Fitting a minibinder to a DUF2093 domain-containing protein

The site on this DUF2093 domain-containing protein mixes aromatic rings and nonpolar helix surface with charged side chains and exposed backbone. A binder must cover the greasy parts while compensating the polar groups it takes away from water. Here a 90-residue minibinder meets the site with a four-stranded sheet and its loops. All structures and binding changes below are computed, not measured.

Target sequence: MMNRYENPRIPGEARIRYLDGDYHIEAPGTFVRCAVTGQVIPLDELKYWSVERQEAYVDAAAALKRYQECEGRRN

Starting binder: MEKLREVLKIMKEAFKEAVEEKRVKELKDVIFNKFANDPNVEVLEVEYSEREGNYAMAAILKVEGKYYAVELYVENGEIVENVYESEEVQ

Computed backbone of the complex, before any changes:
């Protein structure tokens, strides 16, 4: 079994290293999960992530919520 | 006229130009510079994607004291814009 393609269509959650403007697939898979909502994000729909936090977001609303969790949770 | 509409127009124009020139990685500096002298606008985060030519960006803004997220991406040769306002923080 030779599933070593850089972007394979292998079922399962991919493990990804996020970079500025791009990402590298470290373990093959077809999706990741939004760090905020838990929603599945197919890799061909993955547009938003944080390099600093090494996590993905389903949309900018999730990114905003995460930003505020990290910056404004002290009450 | 709403300040947010002005900001969104400027960001969309900057994103469109960056996509056309294939310079999306410069968007963070470009957007910060466009609002650097505007006391009503604070650019908090800008992230972008250019993976395989699928250009997208997201920004987190504070405009007139309110938090927004803006996403821009290319779909079928068209620029899509979605805007989200923050939930109220307790």
């Amino acid at each position: 079994m030779m599933n070593r393609y850089e972007n394979p269509r292998i079922p399962g959650e991919a493990r990804i290293r996020y970079l500025d403007g791009d990402y590298h697939i470290e373990a093959p898979g077809t999706f990741v999960r939004c760090a905020v909502t838990g929603q599945v994000i197919p890799l061909d729909e993955l547009k938003y992530w944080s390099v600093e936090r090494q996590e993905a977001y389903v949309d900018a609303a999730a990114a905003l919520k995460r930003y505020q969790e990290c910056e404004g949770r002290r009450n | 006229m709403e300040k947010l509409r002005e900001v969104l127009k400027i960001m969309k124009e900057a994103f469109k130009e960056a996509v056309e020139e294939k310079r999306v990685k410069e968007l963070k500096d470009v957007i910060f510079n466009k609002f650097a002298n505007d006391p009503n606008v604070e650019v908090l985060e800008v992230e972008y994607s250019e993976r395989e030519g699928n250009y997208a960006m997201a920004a987190i803004l504070k405009v007139e004291g309110k938090y927004y997220a803006v996403e821009l991406y290319v779909e079928n040769g068209e620029i899509v814009e979605n805007v989200y306002e923050s939930e109220e923080v307790q």

Each round makes swaps in the incumbent, the best binder so far.

Problem. In which direction do glutamate 45 to arginine, glutamate 71 to valine and glutamate 87 to lysine push predicted binding?

Solution. Sharply downward. In the starting binder, Glu45 forms a salt bridge with target Arg53, Glu71 hydrogen-bonds to the backbone of target Ala60, and Glu87 has no steady partner. The variant cannot be placed reliably, perhaps because arginine repels Arg53 and valine's side chain cannot hydrogen-bond.

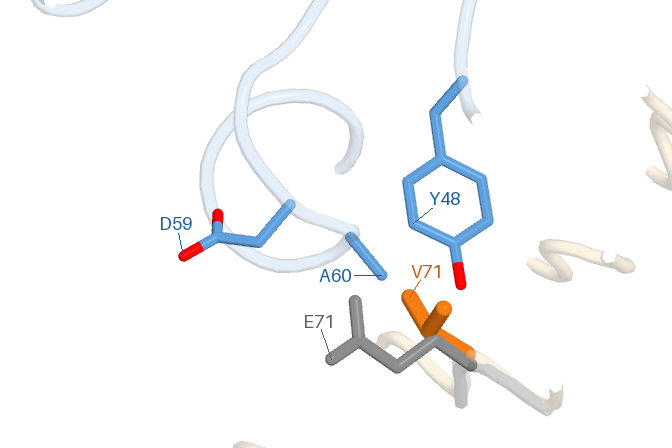
Glutamate 71 to valine, overlaid on the earlier pose, with the old side chain gray, the new orange, and target Tyr48, Asp59 and Ala60 blue. Only one of the repeated predictions is pictured each time, with dashes for its possible hydrogen bonds; the text follows the consensus of the predictions, so the two can differ.

Problem. Do glutamate 47 to leucine, asparagine 54 to histidine and tyrosine 67 to tryptophan disrupt association with the target?

Solution. No, predicted association is promoted, and all three swaps enter the incumbent. Leu47 rests on target Tyr57, whereas glutamate only grazes target Trp49. Trp67 lies against target Leu64, Tyr67 and Gln68, which tyrosine scarcely reaches, and His54 brushes target Asp44. Added nonpolar burial probably helps, though no single swap can take the credit.

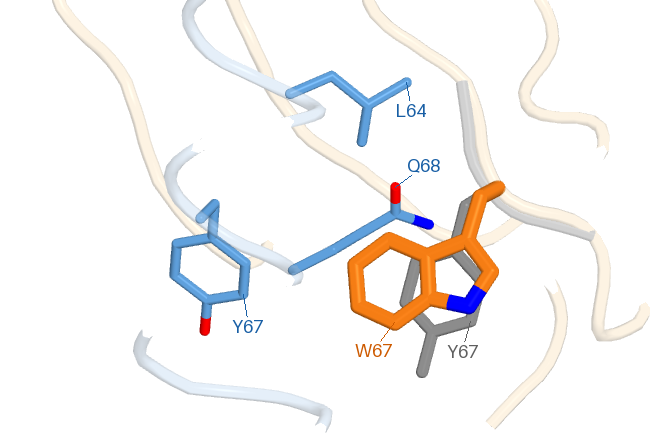
Tyrosine 67 to tryptophan beside target Leu64, Tyr67 and Gln68.

Problem. How do leucine 44 to aspartate and serine 49 to glycine affect the computed favourability of binding?

Solution. It goes down. Asp44 keeps leucine's contact with target Tyr67 and adds a hydrogen bond, but Gly49 largely gives up serine's hold on target Lys47 and Trp49. Glycine may also loosen the strand.

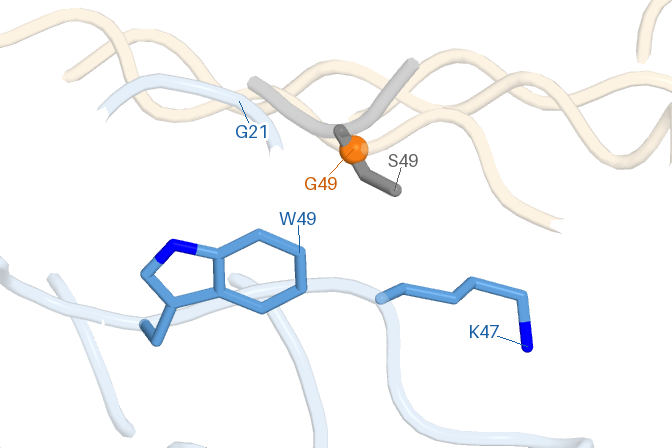
Serine 49 to glycine beside target Gly21, Lys47 and Trp49.

Problem. With alanine 58 to isoleucine and tyrosine 73 to glutamate, is the binder stronger or weaker than the incumbent?

Solution. Weaker, by prediction. Glu73 gains a salt bridge to target Lys47, and Ile58 meets target Tyr48 and Ala60 as alanine does. Binder Glu71, however, loses its bond to the Ala60 backbone, possibly through crowding or repulsion from the new acid.

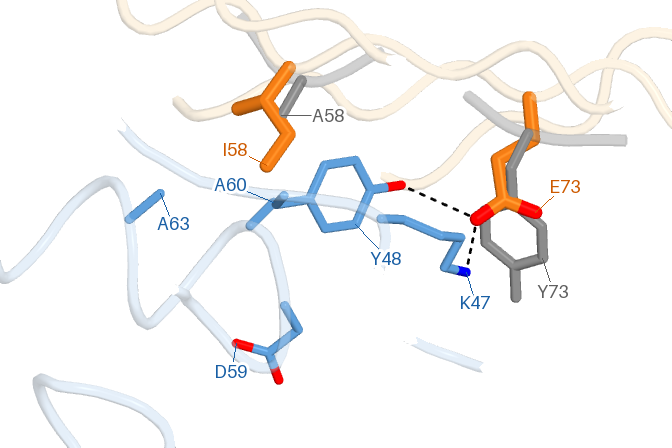
Alanine 58 to isoleucine and tyrosine 73 to glutamate near target Lys47, Tyr48 and Ala60.

Problem. Would tyrosine 48 to histidine, arginine 51 to tyrosine and alanine 69 to methionine make a stronger or weaker candidate?

Solution. Far weaker, the prediction suggests. His48 stays against target Asp20 and Gly21, but Tyr51 forfeits arginine's salt bridge to target Asp22 and hydrogen bonds to target Tyr23. Met69 adds bulk against target Ala60 and Leu64, which may explain why the binder shifts.

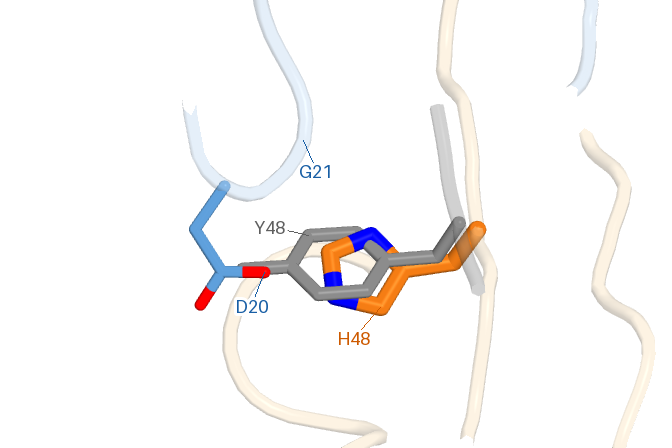
Tyrosine 48 to histidine beside target Asp20 and Gly21.

Problem. Which way do tryptophan 67 to aspartate, tyrosine 68 to tryptophan and glutamate 88 to asparagine push predicted binding?

Solution. Nowhere much, so the incumbent stays. Asp67 trades tryptophan's broad contact with the target helix for a hydrogen bond to target Gln68, while Trp68 and Asn88 only skim the surface. Tryptophan at 67 therefore seems replaceable.

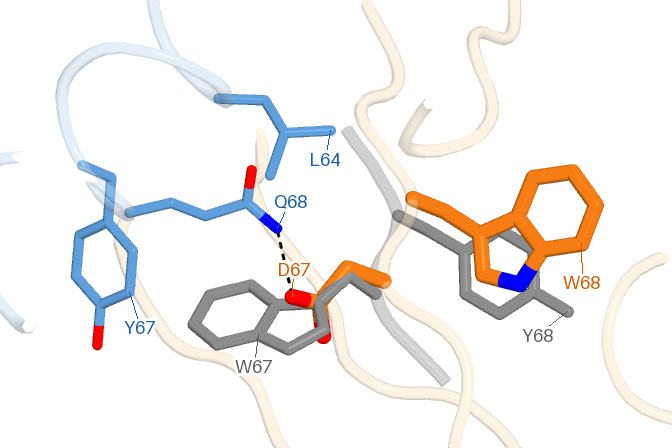
Tryptophan 67 to aspartate and tyrosine 68 to tryptophan near target Leu64, Tyr67 and Gln68.

Problem. Do alanine 58 to tyrosine and valine 70 to tryptophan disrupt association?

Solution. Yes, modelled association is disrupted. Tyr58 exchanges target Ala60 for Ala63, and binder Leu47, Ala56 and Ile60 each lose a contact. Position 70 remains marginal. The ring at 58 plausibly props the surfaces apart.

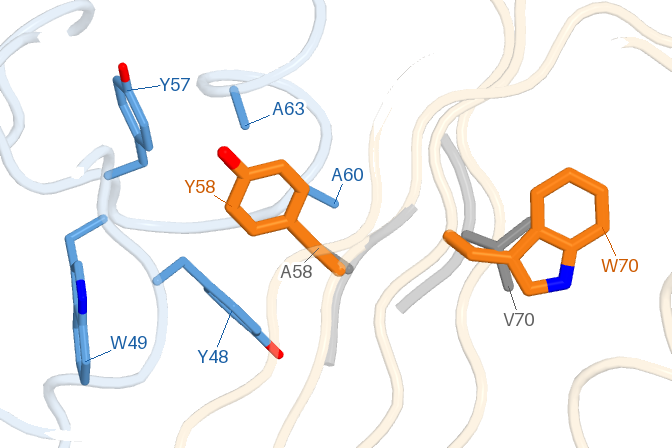
Alanine 58 to tyrosine and valine 70 to tryptophan near target Tyr48, Ala60 and Ala63.

Problem. How is the computed favourability of binding affected by lysine 12 to arginine and glutamate 50 to alanine?

Solution. It goes up, and both swaps join the incumbent. Ala50 keeps the backbone hydrogen bond to target Gly21 and now nestles against that residue, suggesting that a small side chain fits closely here. Neither residue at 12 has a steady target contact, though an indirect contribution is possible.

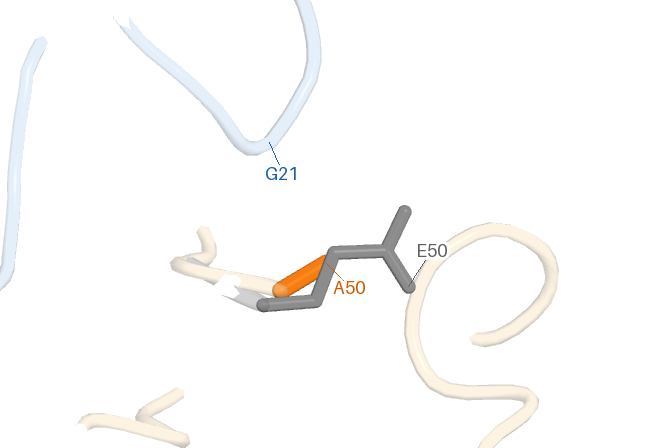
Glutamate 50 to alanine beside target Gly21.

Problem. Do leucine 47 to phenylalanine, arginine 51 to tyrosine and glutamate 71 to glutamine give a stronger or weaker binder than the incumbent?

Solution. A weaker one, as modelled. Phe47 additionally reaches target Ala63, and Tyr51 finds target Trp49. Yet arginine's salt bridge to target Asp22 disappears, as does glutamate's hydrogen bond to target Tyr48. The new contacts apparently cannot repay those losses.

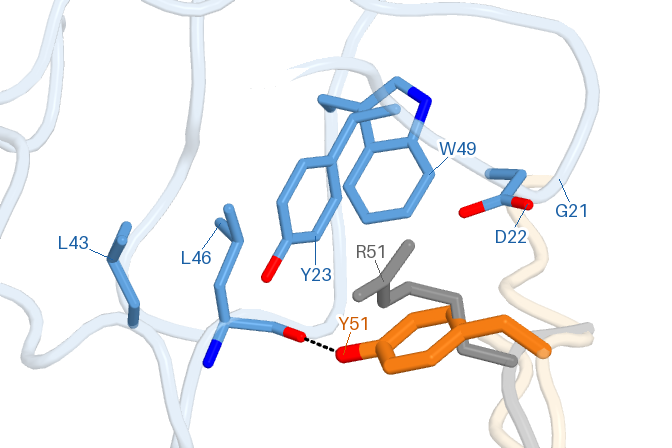
Arginine 51 to tyrosine near target Asp22, Tyr23, Leu46 and Trp49.

Problem. Would glutamate 45 to serine, alanine 50 to valine and alanine 69 to leucine make a stronger or weaker candidate?

Solution. A much weaker one is expected. Ser45 hydrogen-bonds to target Tyr67 but drops the bridge to target Arg53, and Val50 loses the backbone bond to target Gly21. Leu69 extends to target Tyr48, perhaps overfilling alanine's space. New salt bridges elsewhere do not rescue it.

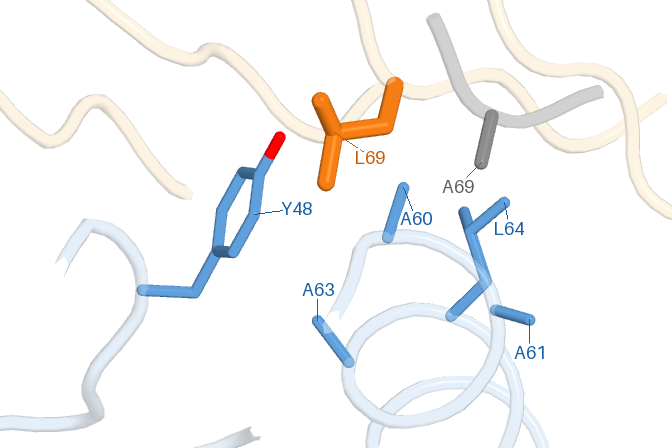
Alanine 69 to leucine near target Tyr48, Ala60 and Leu64.

Problem. In which direction do glutamate 45 to serine and tyrosine 48 to methionine push predicted binding?

Solution. Downward. Ser45 again abandons target Arg53, and Met48 touches target Asp20 without tyrosine's hydrogen bond. Binder Glu71 also loses its bond to target Ala60. The missing salt bridge is a likely contributor.

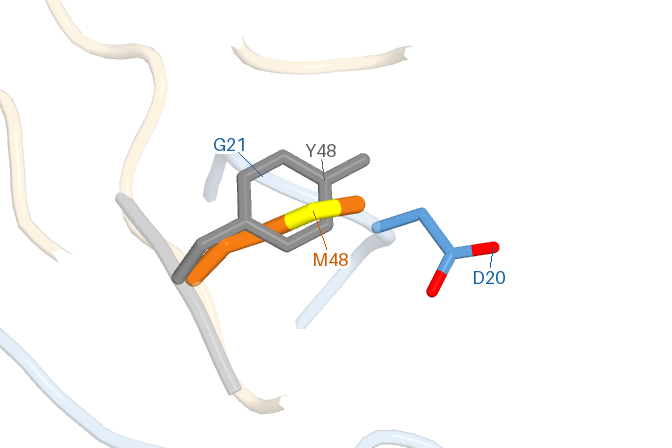
Tyrosine 48 to methionine beside target Asp20 and Gly21.

Problem. Do alanine 56 to leucine, tyrosine 68 to leucine and glutamate 71 to aspartate disrupt association?

Solution. Yes, severely, according to the prediction. Asp71 still bonds to target Tyr48 but, one carbon shorter, misses the backbone of target Ala60. Leu56 puts more bulk against target Lys47 and Tyr48, position 68 stays peripheral, and binder Glu45 loses its salt bridge. Both short reach and crowding may matter.

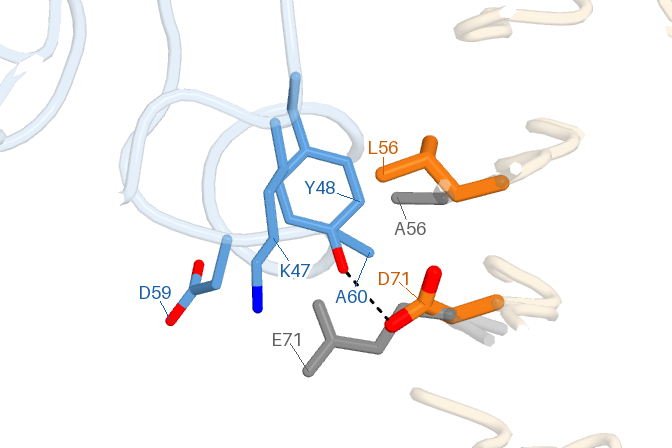
Glutamate 71 to aspartate and alanine 56 to leucine near target Lys47, Tyr48 and Ala60.

Problem. How do alanine 50 to methionine, tryptophan 67 to arginine and glutamate 71 to tyrosine affect the computed favourability of binding?

Solution. It falls steeply. No trustworthy arrangement emerges, so the new contacts are unknown. The old residues engage target Gly21, Leu64 and Ala60 respectively, and disturbing all these patches together may be too much.

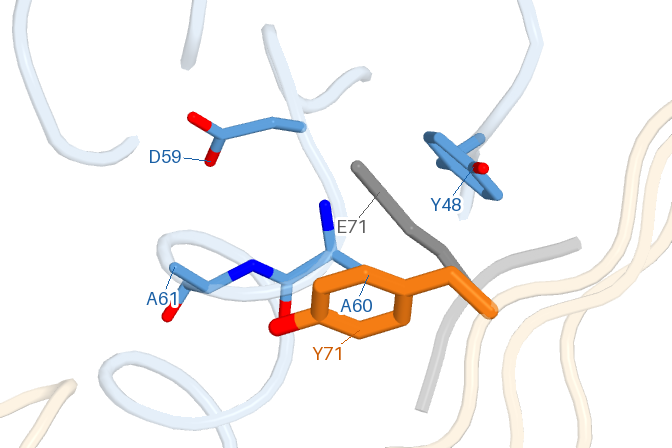
Glutamate 71 to tyrosine near target Tyr48, Asp59 and Ala60.

Problem. With leucine 44 to lysine and tyrosine 48 to leucine, is the binder stronger or weaker than the incumbent?

Solution. Neither; it is predicted to be about on par, and the incumbent stays. Lys44 leans on target Tyr67 as leucine does. Leu48 loses tyrosine's hydrogen bond to target Asp20, but binder Lys28 pairs with that aspartate, possibly compensating.

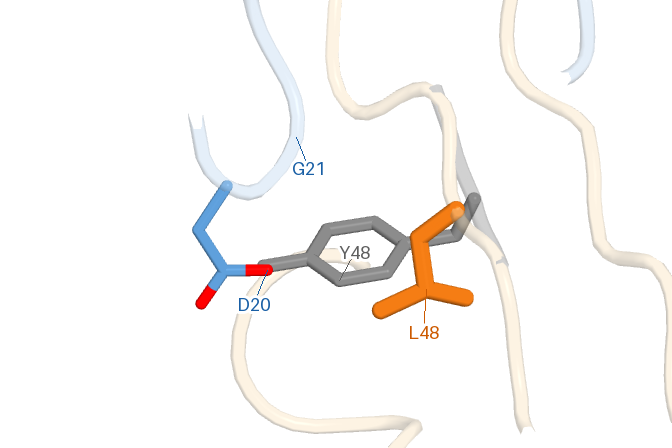
Tyrosine 48 to leucine beside target Asp20 and Gly21.

Problem. Would glutamate 45 to glutamine, glutamate 71 to histidine and leucine 72 to valine make a stronger or weaker candidate?

Solution. Far weaker, by prediction. Gln45 retains target Tyr67 without the bridge to target Arg53, and His71 bonds to target Tyr48 but no longer to target Ala60. Position 72 hardly participates. Keeping the packing seems insufficient without the glutamates' polar links.

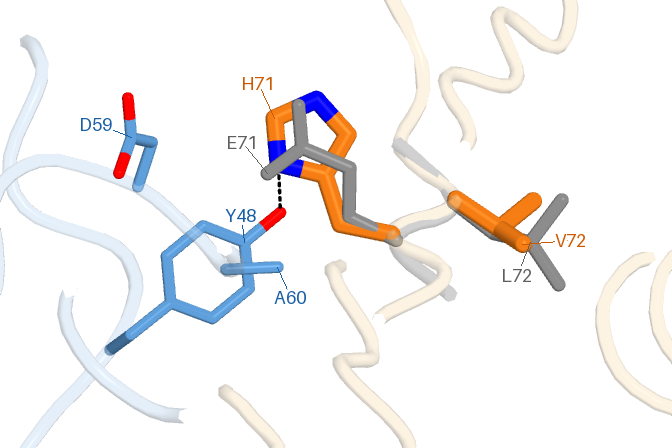
Glutamate 71 to histidine and leucine 72 to valine near target Tyr48, Asp59 and Ala60.

Problem. Which way do valine 70 to tryptophan, leucine 72 to tyrosine and tyrosine 73 to lysine push predicted binding?

Solution. Downward. The contacts are essentially unchanged and do not explain it. Lys73 may repel target Lys47, or the larger rings at 70 and 72 may strain the binder's fold.

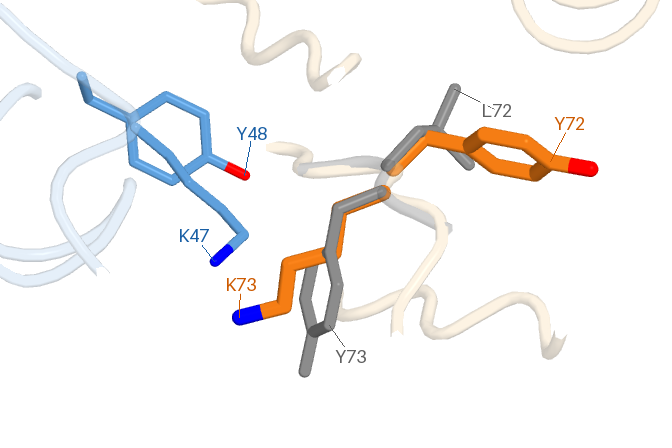
Tyrosine 73 to lysine and leucine 72 to tyrosine near target Lys47 and Tyr48.

Problem. Do tyrosine 73 to glutamate and serine 86 to histidine disrupt association?

Solution. Yes, predicted association suffers. His86 preserves serine's hydrogen bond to target Gln68, and Glu73 adds a salt bridge to target Lys47. Binder Glu71, however, loses its bond to target Tyr48 and sits near the like charge of target Asp59, which may outweigh the gain.

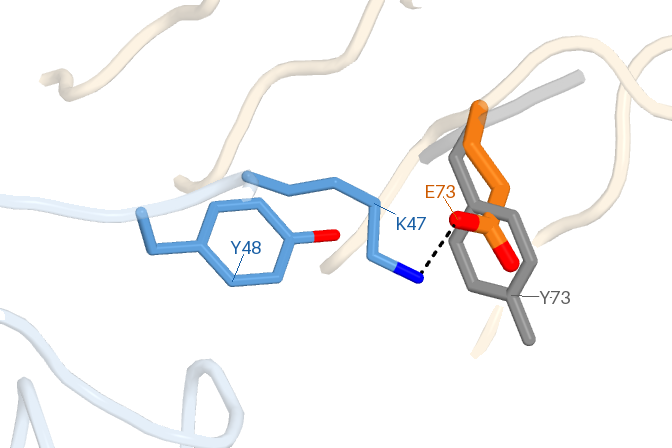
Tyrosine 73 to glutamate beside target Lys47 and Tyr48.

Problem. How is the computed favourability of binding affected by leucine 44 to aspartate, glutamate 45 to tryptophan and tyrosine 48 to asparagine?

Solution. It drops greatly. Asp44 adds a hydrogen bond to target Tyr67, but Asn48 lets go of target Asp20. Trp45 sacrifices the bridge to target Arg53 and spreads over target Ser50, Tyr57, Ala63 and Tyr67. It may displace binder Leu47, which leaves target Trp49 and Tyr57.

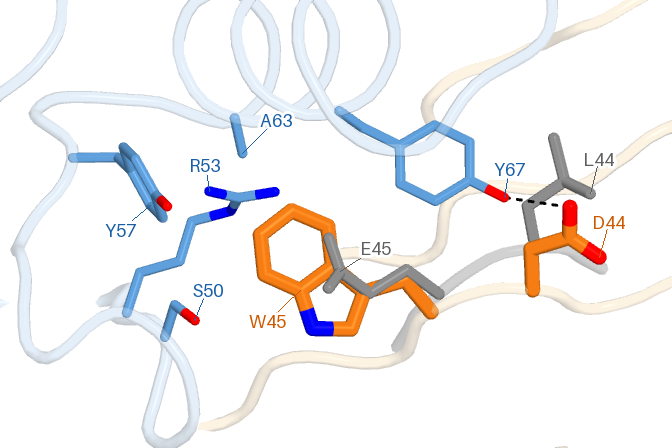
Glutamate 45 to tryptophan and leucine 44 to aspartate near target Arg53, Tyr57 and Tyr67.

The best design is the incumbent from round eight, carrying Arg12, Leu47, Ala50, His54 and Trp67. It is predicted to bind far better than the start, with a confidently modelled interface.

Final binder: MEKLREVLKIMREAFKEAVEEKRVKELKDVIFNKFANDPNVEVLEVLYSAREGHYAMAAILKVEGKWYAVELYVENGEIVENVYESEEVQ

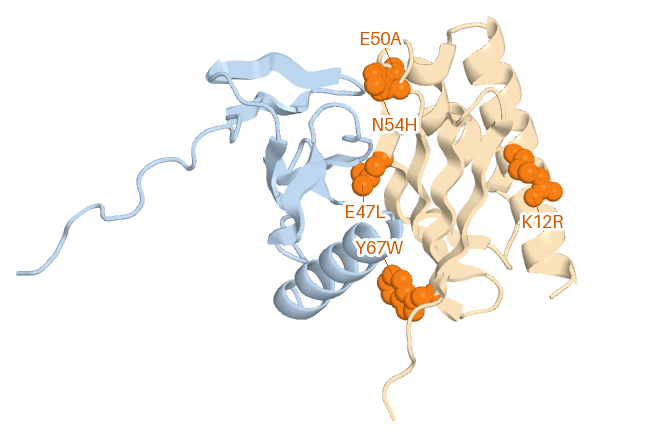
The final complex, with the target pale blue, the binder pale orange and side chains that differ from the start as orange spheres.

Because swaps always come in groups, each position's needs are inferred. The predictions favour three charged binder residues: Glu45 for target Arg53, Arg51 for target Asp22, and Glu71, long enough to bond with both target Tyr48 and the Ala60 backbone. Every variant replacing one of them fares worse.

They also favour small side chains where the surfaces approach closely, with serine at binder position 49 and alanine at 50, 56, 58 and 69. Larger binder residues supply cover: Leu47 over target Trp49 and Tyr57, Ile60 and Trp67 over the target helix, and Tyr73 along target Lys47. Binder positions 44, 48 and 67 tolerate some alternatives. The predictions argue against enlarging the close-fitting alanines, putting a charge at 73, or gaining new contacts at the expense of the three charged anchors.